Side-chain replacements in a nanobody against an antitoxin domain

The target was an antitoxin Xre/MbcA/ParS-like toxin-binding domain-containing protein, possibly a single domain of it.

Target sequence: MLLQPIETTPSASQTPVITEEEAGALARTTVNLFRAWNLSDAEACILLGGLSARTWARWKEGQIGRIDRDLRMRMAHLMGIHKGLRYLFKDPARGYAWIRKPNDAFAGQSALDLMLRGEMADLSAMREWLDAERGAW

Starting nanobody (VHH) sequence: QVQLQESGGGLVQAGGSLRLSCAASGYPVFFLGMMWYRQAPGKEREFVAAIKTLQPNEYADSVKGRFTISRDNAKNTVYLQMNSLKPEDTAVYYCAARNRFSSTSPIYWGQGTQVTVSS

Predicted complex (target, then binder):
């Protein structure tokens, strides 16, 4: 049986392919973001979908391995949240501190409390909330 | 299910003031993106004002400095204070709400309240 070559021409409907180098850069950026948010290792692992403590320790040392689709999606939402905070807070440090502040819009919970529920939908919901605050209704 | 009831519309002379109210039920207003829109006869519905949490409240350019949106969480009510009214402010005014945690949330609309500004 002969195998046919797969068409390599991209289409407008195709999901962009992220190289291993691009996924690694996203992971390093996430490590820096989590330092700026002053997250514990346990918190970082929860936001990354239950990433093992051993893998997280390797990331902090710059040793980034294979990154699956779920993890890439989580990091994309986290970058969207970061961008929203940088837009809304003139002082970045106030934005970083805000994620831990109790908020009436969150029934007295912090943004971080909501994200620490650990589901992909929790990250996307926080991203949406911040986008709406910027005027994207 | 969010339900919205506008009140406070009516006839007022140019230069006058009105205060519109939007009583919400079924959900606390502080969880919602709360807005006012208006629609003049023969025109598309247009944005008027929105409550913001981390930024100053937002207003259409045509109403800035004259209209003030506010919220009373204890009464679960949003207000639109309209000052220095002009004939061009004549429209049906709608309260609108949306769950801010989802871009797929429907927009919930009130029935509207008529505001008529005579010269």
């Amino acid at each position: 049986m002969l195998l046919q070559p797969i068409e390599t021409t991209p289409s407008a409907s195709q999901t962009p392919v992220i190289t291993e180098e691009e996924a690694g850069a996203l992971a390093r950026t996430t490590v820096n973001l989590f330092r700026a948010w002053n997250l514990s290792d346990a918190e970082a692992c929860i936001l990354l979908g239950g990433l093992s403590a051993r893998t997280w320790a390797r990331w902090k040392e710059g040793q980034i391995g294979r990154i699956d689709r779920d993890l890439r999606m989580r990091m994309a939402h986290l970058m969207g949240i970061h961008k929203g905070l940088r837009y809304l807070f003139k002082d970045p440090a106030r934005g970083y501190a805000w994620i831990r502040k109790p908020n009436d819009a969150f029934a007295g919970q912090s943004a971080l409390d909501l994200m620490l529920r650990g589901e992909m939908a929790d990250l996307s919901a926080m991203r949406e909330w911040l986008d709406a605050e910027r005027g994207a209704w | 299910q969010v339900q919205l009831q506008e009140s406070g519309g009516g006839l007022v002379q140019a230069g006058g003031s009105l205060r519109l109210s939007c009583a919400a039920s079924g959900y606390p207003v502080f969880f919602l993106g709360m807005m006012w829109y208006r629609q003049a006869p023969g025109k598309e519905r247009e944005f008027v004002a929105a409550i913001k949490t981390l930024q100053p409240n937002e207003y259409a350019d045509s109403v800035k400095g004259r209209f003030t949106i506010s919220r009373d969480n204890a009464k679960n009510t949003v207000y639109l204070q309209m000052n220095s009214l002009k004939p061009e402010d004549t429209a049906v005014y709608y309260c609108a709400a949306r769950n801010r945690f989802s871009s797929t949330s429907p927009i919930y609309w009130g029935q509207g309240t008529q505001v008529t500004v005579s010269s």

None of these binders was made or assayed; structures and outcomes alike were computed. Numbering runs sequentially along each chain and follows no antibody scheme.

The starting design sat across helices and adjoining loops of the target. In CDR1, Phe30 and Phe31 lay along the target's Asp104–Ala107 loop. CDR2 residues Lys52 to Gln55 hydrogen-bonded to target Glu133, with Leu54 among aromatic rings. In CDR3, Arg100 and Phe101 met target Trp129, and Ser103 bonded to target Glu128. The binder's Met35, Ala50 and Arg98 rested against target Trp137.

1. The replacement F31Q exchanged a ring that had rested on target Ala105, Phe106 and Ala107 for an amide. With F31Q in place, the target was predicted to be engaged better than by the starting design, and this mutant became the running best. Gln31 only grazed target Asp104, Ala105 and Ala107. The contacts did not explain the gain, though a flexible polar group may have suited this loop better.

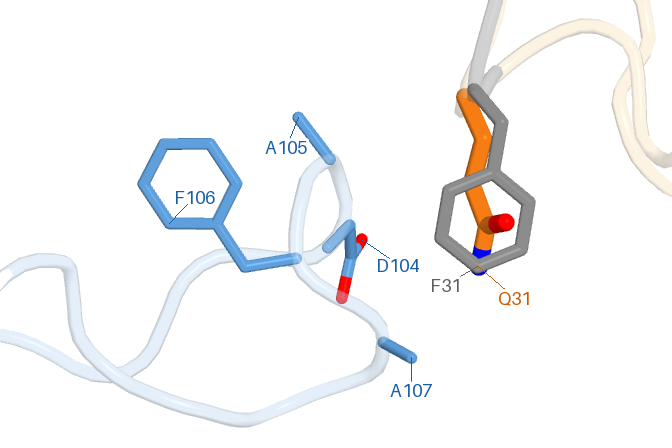
F31Q beside target Asp104 to Ala107, with the old side chain gray, the new one orange and target residues blue. In every panel, a dashed line is a polar contact in that particular model; a bond that most other predictions lack is treated as absent in the text.

2. This mutant combined M35E, T53K and F101W. Met35 had touched target Trp137, Thr53 target Trp129 and Glu133, and Phe101 target Phe106, Leu114, Ala125 and Trp129. Against the target, the trio made for a far worse predicted binder. No reliable pose emerged. New charges beside tryptophans or the larger ring could each have been responsible.

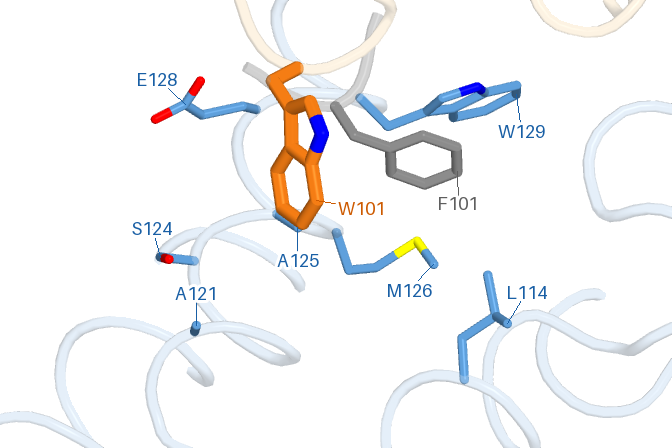
F101W laid onto the earlier design's pose, near target Leu114, Ala125, Met126 and Trp129.

3. R100P replaced an arginine that had lain against target Trp129, Ala132, Glu133 and Trp137, hydrogen-bonding to the Trp129 backbone and forming a salt bridge with Glu133. The takeaway for R100P: predicted binding deteriorated sharply. The mutant could not be placed with confidence. Proline has neither a charge nor a backbone NH, and in this sequence there may have been nothing to compensate for the lost interactions.

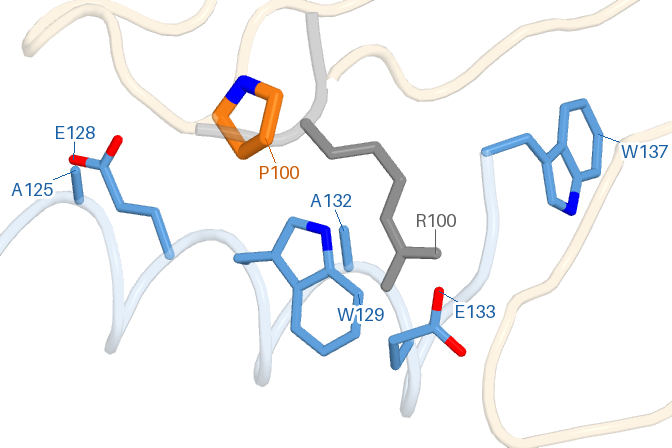
R100P with target Trp129, Ala132, Glu133 and Trp137.

4. G33F, Q55L and S103H came together. Gly33 had skimmed target Trp137, Gln55 had hydrogen-bonded to target Leu88 and Glu133, and Ser103 to target Glu128. With these in place, modelled engagement was worse than for the running best. Phe33 lay on target Trp137, His103 kept the bonds to target Glu128, and Phe30 reached target Ala105. Leu55 still touched target Leu88 but could not bond to its backbone, and Lys52 lost its bond to target Ala132. The added packing perhaps failed to repay those losses.

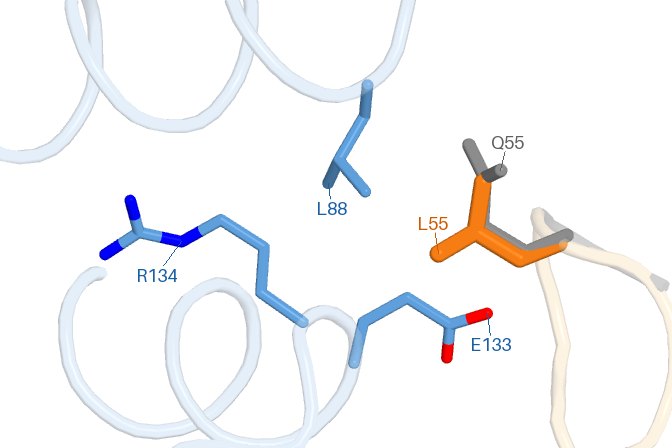
Q55L with target Leu88, Glu133 and Arg134.

5. G33R put a long, charged side chain on the CDR1 glycine that had brushed target Trp137. It made for a much poorer binder in the prediction. Arg33 lay against target Ala132, Ala136 and Trp137 and bonded to the target backbone at Gly135 and Ala136, while Lys52 again lost its bond to target Ala132. Bulk at position 33 may have disturbed that lysine, at a cost the new contacts did not cover.

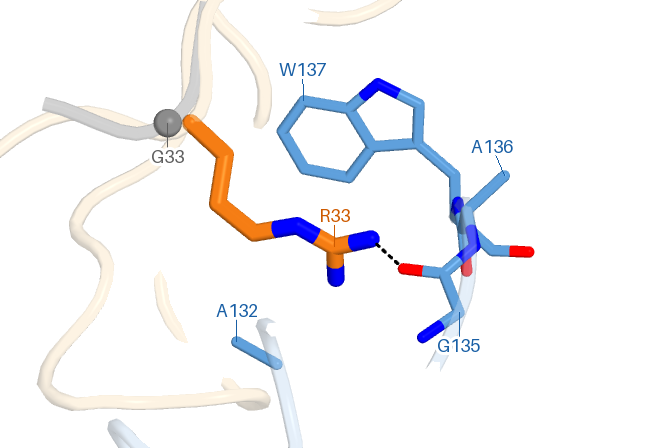
G33R with target Ala132, Gly135, Ala136 and Trp137.

6. The next mutant carried F30H, M35G and L54D. Phe30 had touched target Asp104, Met35 target Trp137, and Leu54 target Phe89, Trp98, Trp129 and Glu133. The takeaway: computed binding fell steeply, with no dependable pose. Aspartate among aromatic rings and beside a glutamate was a plausible cause, although its effect was not isolated.

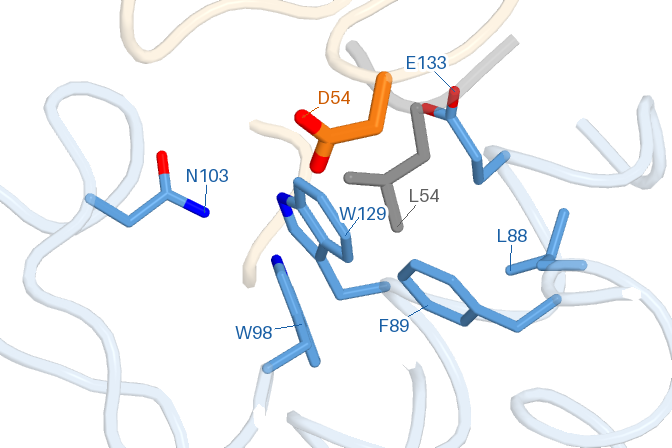
L54D laid onto the earlier design's pose, among target Phe89, Trp98, Trp129 and Glu133.

7. K52G, L54M and S103K altered Lys52, which had bonded to the target backbone at Ala132 and Glu133, Leu54 in the target's aromatic cluster, and Ser103, the partner of target Glu128. With all three in place, the target was expected to be held far less well than by the running best. The pose was uncertain. Glycine could not have supplied the lysine's side-chain bonds, which may have contributed.

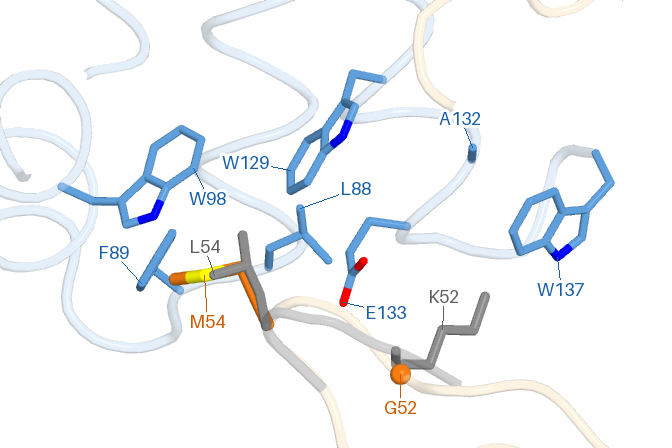
L54M and K52G laid onto the earlier design's pose, near target Phe89, Trp98, Ala132 and Glu133.

8. G33F, F101R and S103N changed the glycine near target Trp137, the ring on the target's hydrophobic patch around Leu114, and the serine at target Glu128. Together they made for a much weaker modelled binder, with no trustworthy placement. Burying arginine in a nonpolar patch would probably have been costly, and bulk at position 33 may have added to the penalty.

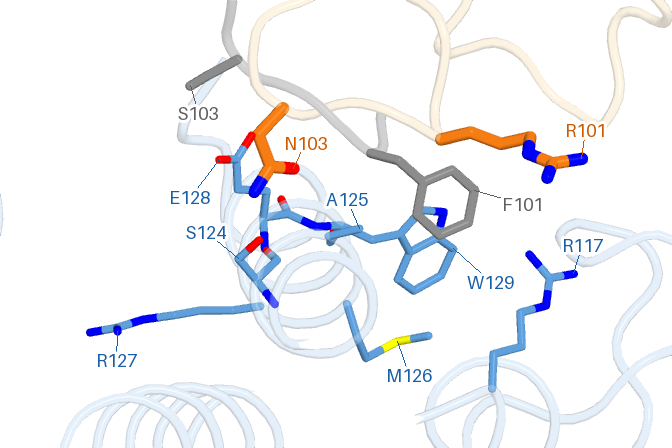
F101R and S103N laid onto the earlier design's pose, near target Arg117, Ala125, Glu128 and Trp129.

9. M35V, K52N and T53I replaced residues that had met target Trp137, the target backbone at Ala132 and Glu133, and target Trp129, respectively. The takeaway for this set: predicted binding dropped far below that of the running best. No clear pose was available to explain it. Asparagine may have been too short to reach the lysine's partners.

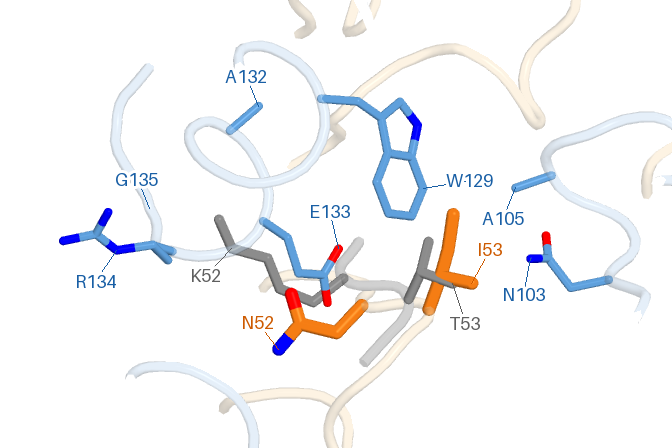
T53I and K52N with target Trp129, Ala132 and Glu133.

10. F101W, now alone, enlarged the ring that had nestled against target Phe106, Leu114, Ala125 and Trp129. With F101W in place, computed engagement was far worse than for the running best. Trp101 kept those neighbours and added target Met126, but Arg100 lost its packing against target Ala132. The patch seemed sized for phenylalanine, and the indole may have shifted CDR3.

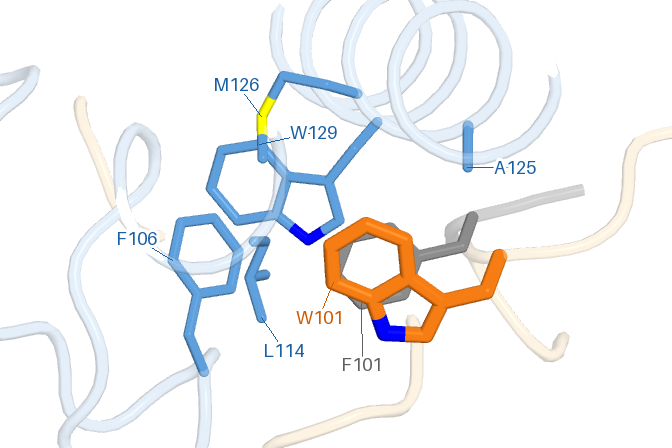
F101W with target Phe106, Leu114, Ala125, Met126 and Trp129.

11. F30A, K52G and T53G stripped side chains that had touched target Asp104, Glu133 and Trp129, respectively. Against the target, this made for a far poorer predicted binder whose position remained unresolved. Adjacent glycines probably loosened CDR2 as well as removing its side-chain contacts.

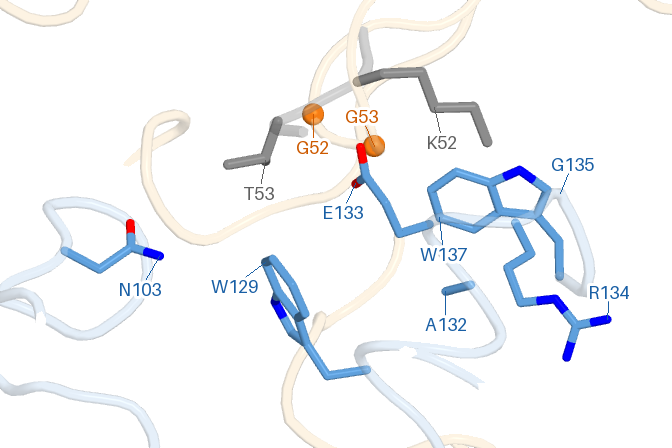
K52G and T53G laid onto the earlier design's pose, near target Trp129, Ala132 and Glu133.

12. T53S, F101L and S103R changed the threonine on target Trp129, the phenylalanine in the hydrophobic patch and the serine bonded to target Glu128. The takeaway: modelled binding worsened greatly. Ser53 kept the threonine's contacts, but Leu101 missed target Ala125 and Arg103 found no stable partner. Lys52 and Gln55 lost bonds to target Glu133, and Arg100 came away from target Ala132. This suggested a shift across both loops that could not be assigned to any single replacement.

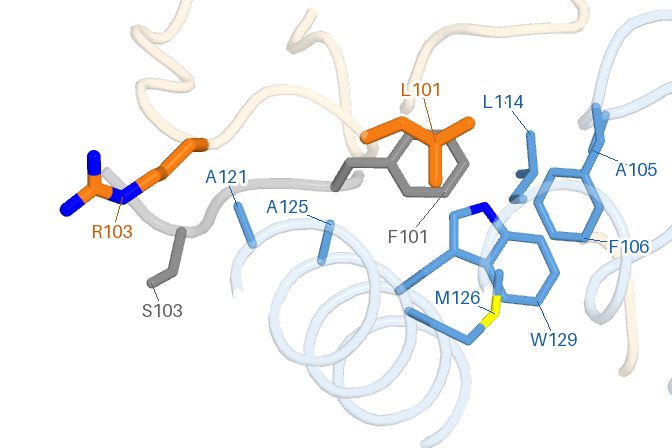
F101L and S103R with target Phe106, Leu114, Ala125 and Trp129.

13. R100Y put an aromatic ring in place of the arginine that had bonded to target Trp129 and paired with target Glu133. With R100Y in place, the target was predicted to be engaged better, and the mutant, still carrying F31Q, became the running best. Tyr100 lay against target Glu128 and Trp129. Arg98 gained a salt bridge to target Glu128, the Phe101 backbone bonded to target Arg117, and Gln31 settled on target Ala107. Bonds from Lys52, Gln55 and the Ser103 backbone to target Ala132, Glu133 and Glu128, respectively, were lost. The old salt bridge was apparently dispensable when other contacts compensated.

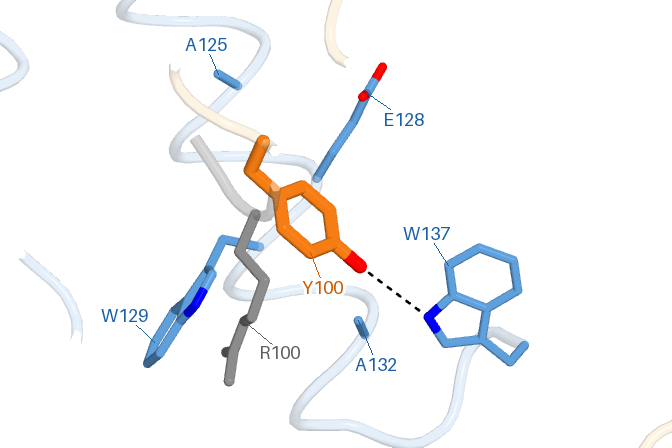
R100Y with the old binder laid onto the new pose, near target Glu128, Trp129 and Ala132.

14. T53E, L54Y and R98S replaced the threonine beside target Trp129 and Glu133, the leucine in the aromatic cluster, and the arginine now paired with target Glu128. They made for a much worse computed binder, lacking a convincing pose. Repulsion near target Glu133, crowding by tyrosine and the missing salt bridge were all possible causes.

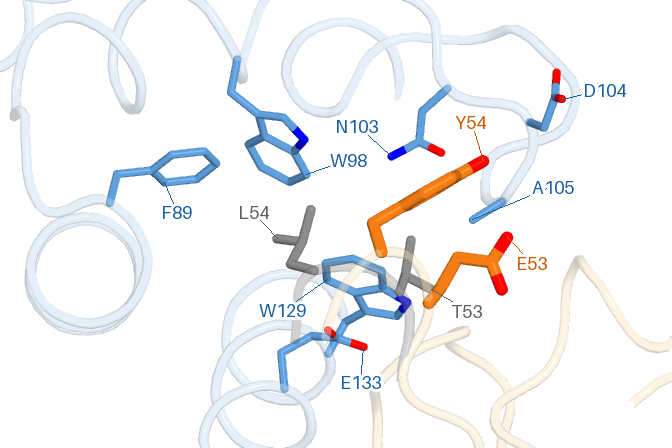
L54Y and T53E laid onto the earlier design's pose, near target Phe89, Trp98, Trp129 and Glu133.

15. F30A by itself removed the CDR1 ring that had leaned on target Asp104. The takeaway for F30A: predicted binding held roughly steady, and the running best stayed as it was. Ala30 made only glancing contact with target Asp104 and Ala105. The ring had probably contributed little beside that acidic loop residue.

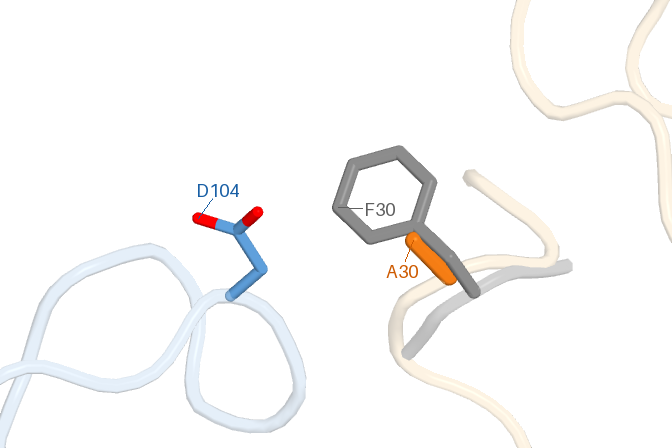
F30A with target Asp104.

16. K52Y, L54N and S105H altered the lysine bonded to target Glu133, the leucine among the target's aromatic rings, and a CDR3 serine just within reach of target Ala125. With these in place, expected engagement was far poorer than for the running best. No pose could be trusted, but a polar amide in the cluster and a bulky ring at position 52 both seemed likely liabilities.

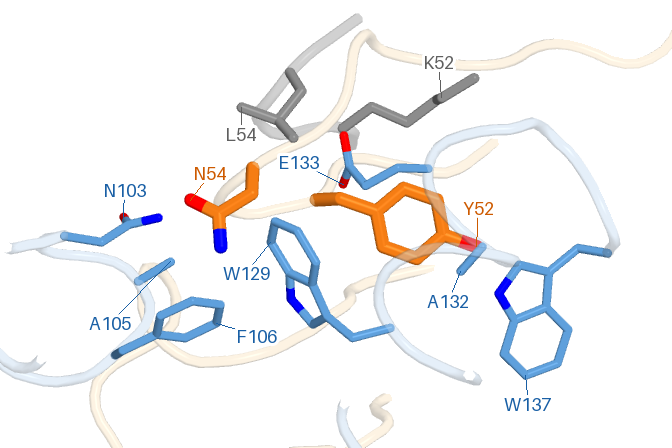
L54N and K52Y laid onto the earlier design's pose, near target Phe106, Trp129, Ala132 and Glu133.

17. E58Y replaced a CDR2 glutamate that had lightly touched target Gly135. Against the target, it made for a worse predicted binder. Tyr58 merely brushed target Ala136, and such faint contacts did not explain the decline.

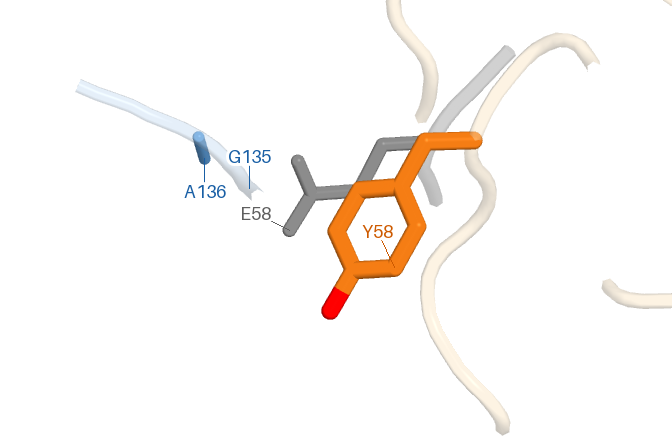
E58Y with target Gly135 and Ala136.

18. F30A, Y100P and S103R were combined. Phe30 had rested on target Asp104 and Tyr100 on target Glu128 and Trp129, while Ser103 no longer had a lasting contact. The takeaway: predicted binding improved, giving a new running best. Ala30 touched target Asp104 and Pro100 target Trp129. Arg103 lay against target Glu128 and Trp137 and formed salt bridges with target Glu128 and Asp131. Lys52 and Gln55 regained their bonds to target Ala132 and Glu133. Met35 left target Trp137, Arg98 lost its salt bridge, and Phe101 lost its bond to target Arg117. Pro100 and Arg103 had each appeared in a much poorer mutant, so they may have depended on each other, with proline shaping the loop and arginine supplying the charge. No mutant isolated that pairing.

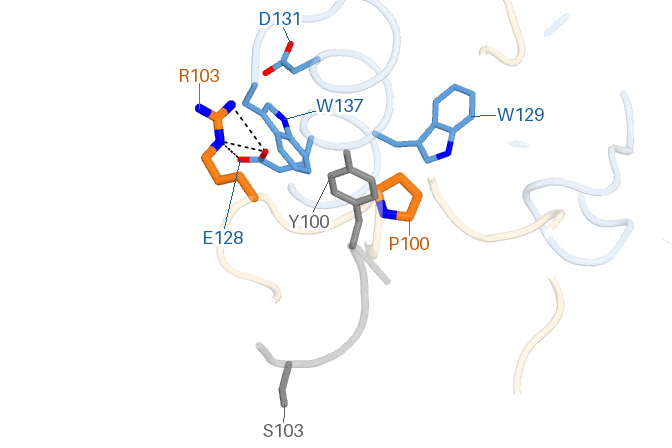
Y100P and S103R with the old binder laid onto the new pose, near target Glu128, Trp129, Asp131 and Trp137.

Mutant 18 was the best overall. It differed from the start by F30A, F31Q, R100P and S103R, and was predicted to bind far better, with a confidently modelled interface.

Final sequence: QVQLQESGGGLVQAGGSLRLSCAASGYPVAQLGMMWYRQAPGKEREFVAAIKTLQPNEYADSVKGRFTISRDNAKNTVYLQMNSLKPEDTAVYYCAARNPFSRTSPIYWGQGTQVTVSS

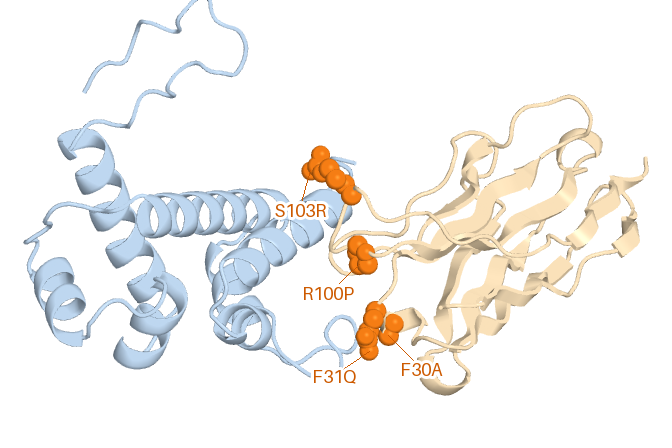
The whole final complex, with the target pale blue, the binder pale orange and side chains that differ from the start as orange spheres.

The predictions favored a binder that gripped the target helix around Trp129 and Glu133 with both CDR2 and CDR3. In CDR2, that meant a long hydrogen-bond donor, Lys52, reaching the target backbone, a compact Thr53 on target Trp129, a hydrophobic Leu54 against target Phe89 and Trp98, and Gln55 beside target Leu88. These positions were changed only in combinations, so their individual needs remained inferences.

In CDR3, the predictions favored phenylalanine at 101 in the hydrophobic patch and an arginine paired with target Glu128: Arg98 alongside Tyr100 or, in the best design, Arg103 alongside Pro100, where it also reached target Asp131. CDR1 needed no rings at 30 and 31, with alanine tolerated at the former and glutamine preferred at the latter.

The predictions argued against bulk at 33, tyrosine at 58, tryptophan at 101 and proline at 100 without accompanying changes. They also disfavored every combination that removed Lys52, Thr53, Leu54 or Phe101. Extra contacts were no guarantee of better predicted binding, particularly when existing ones to the target helix were lost.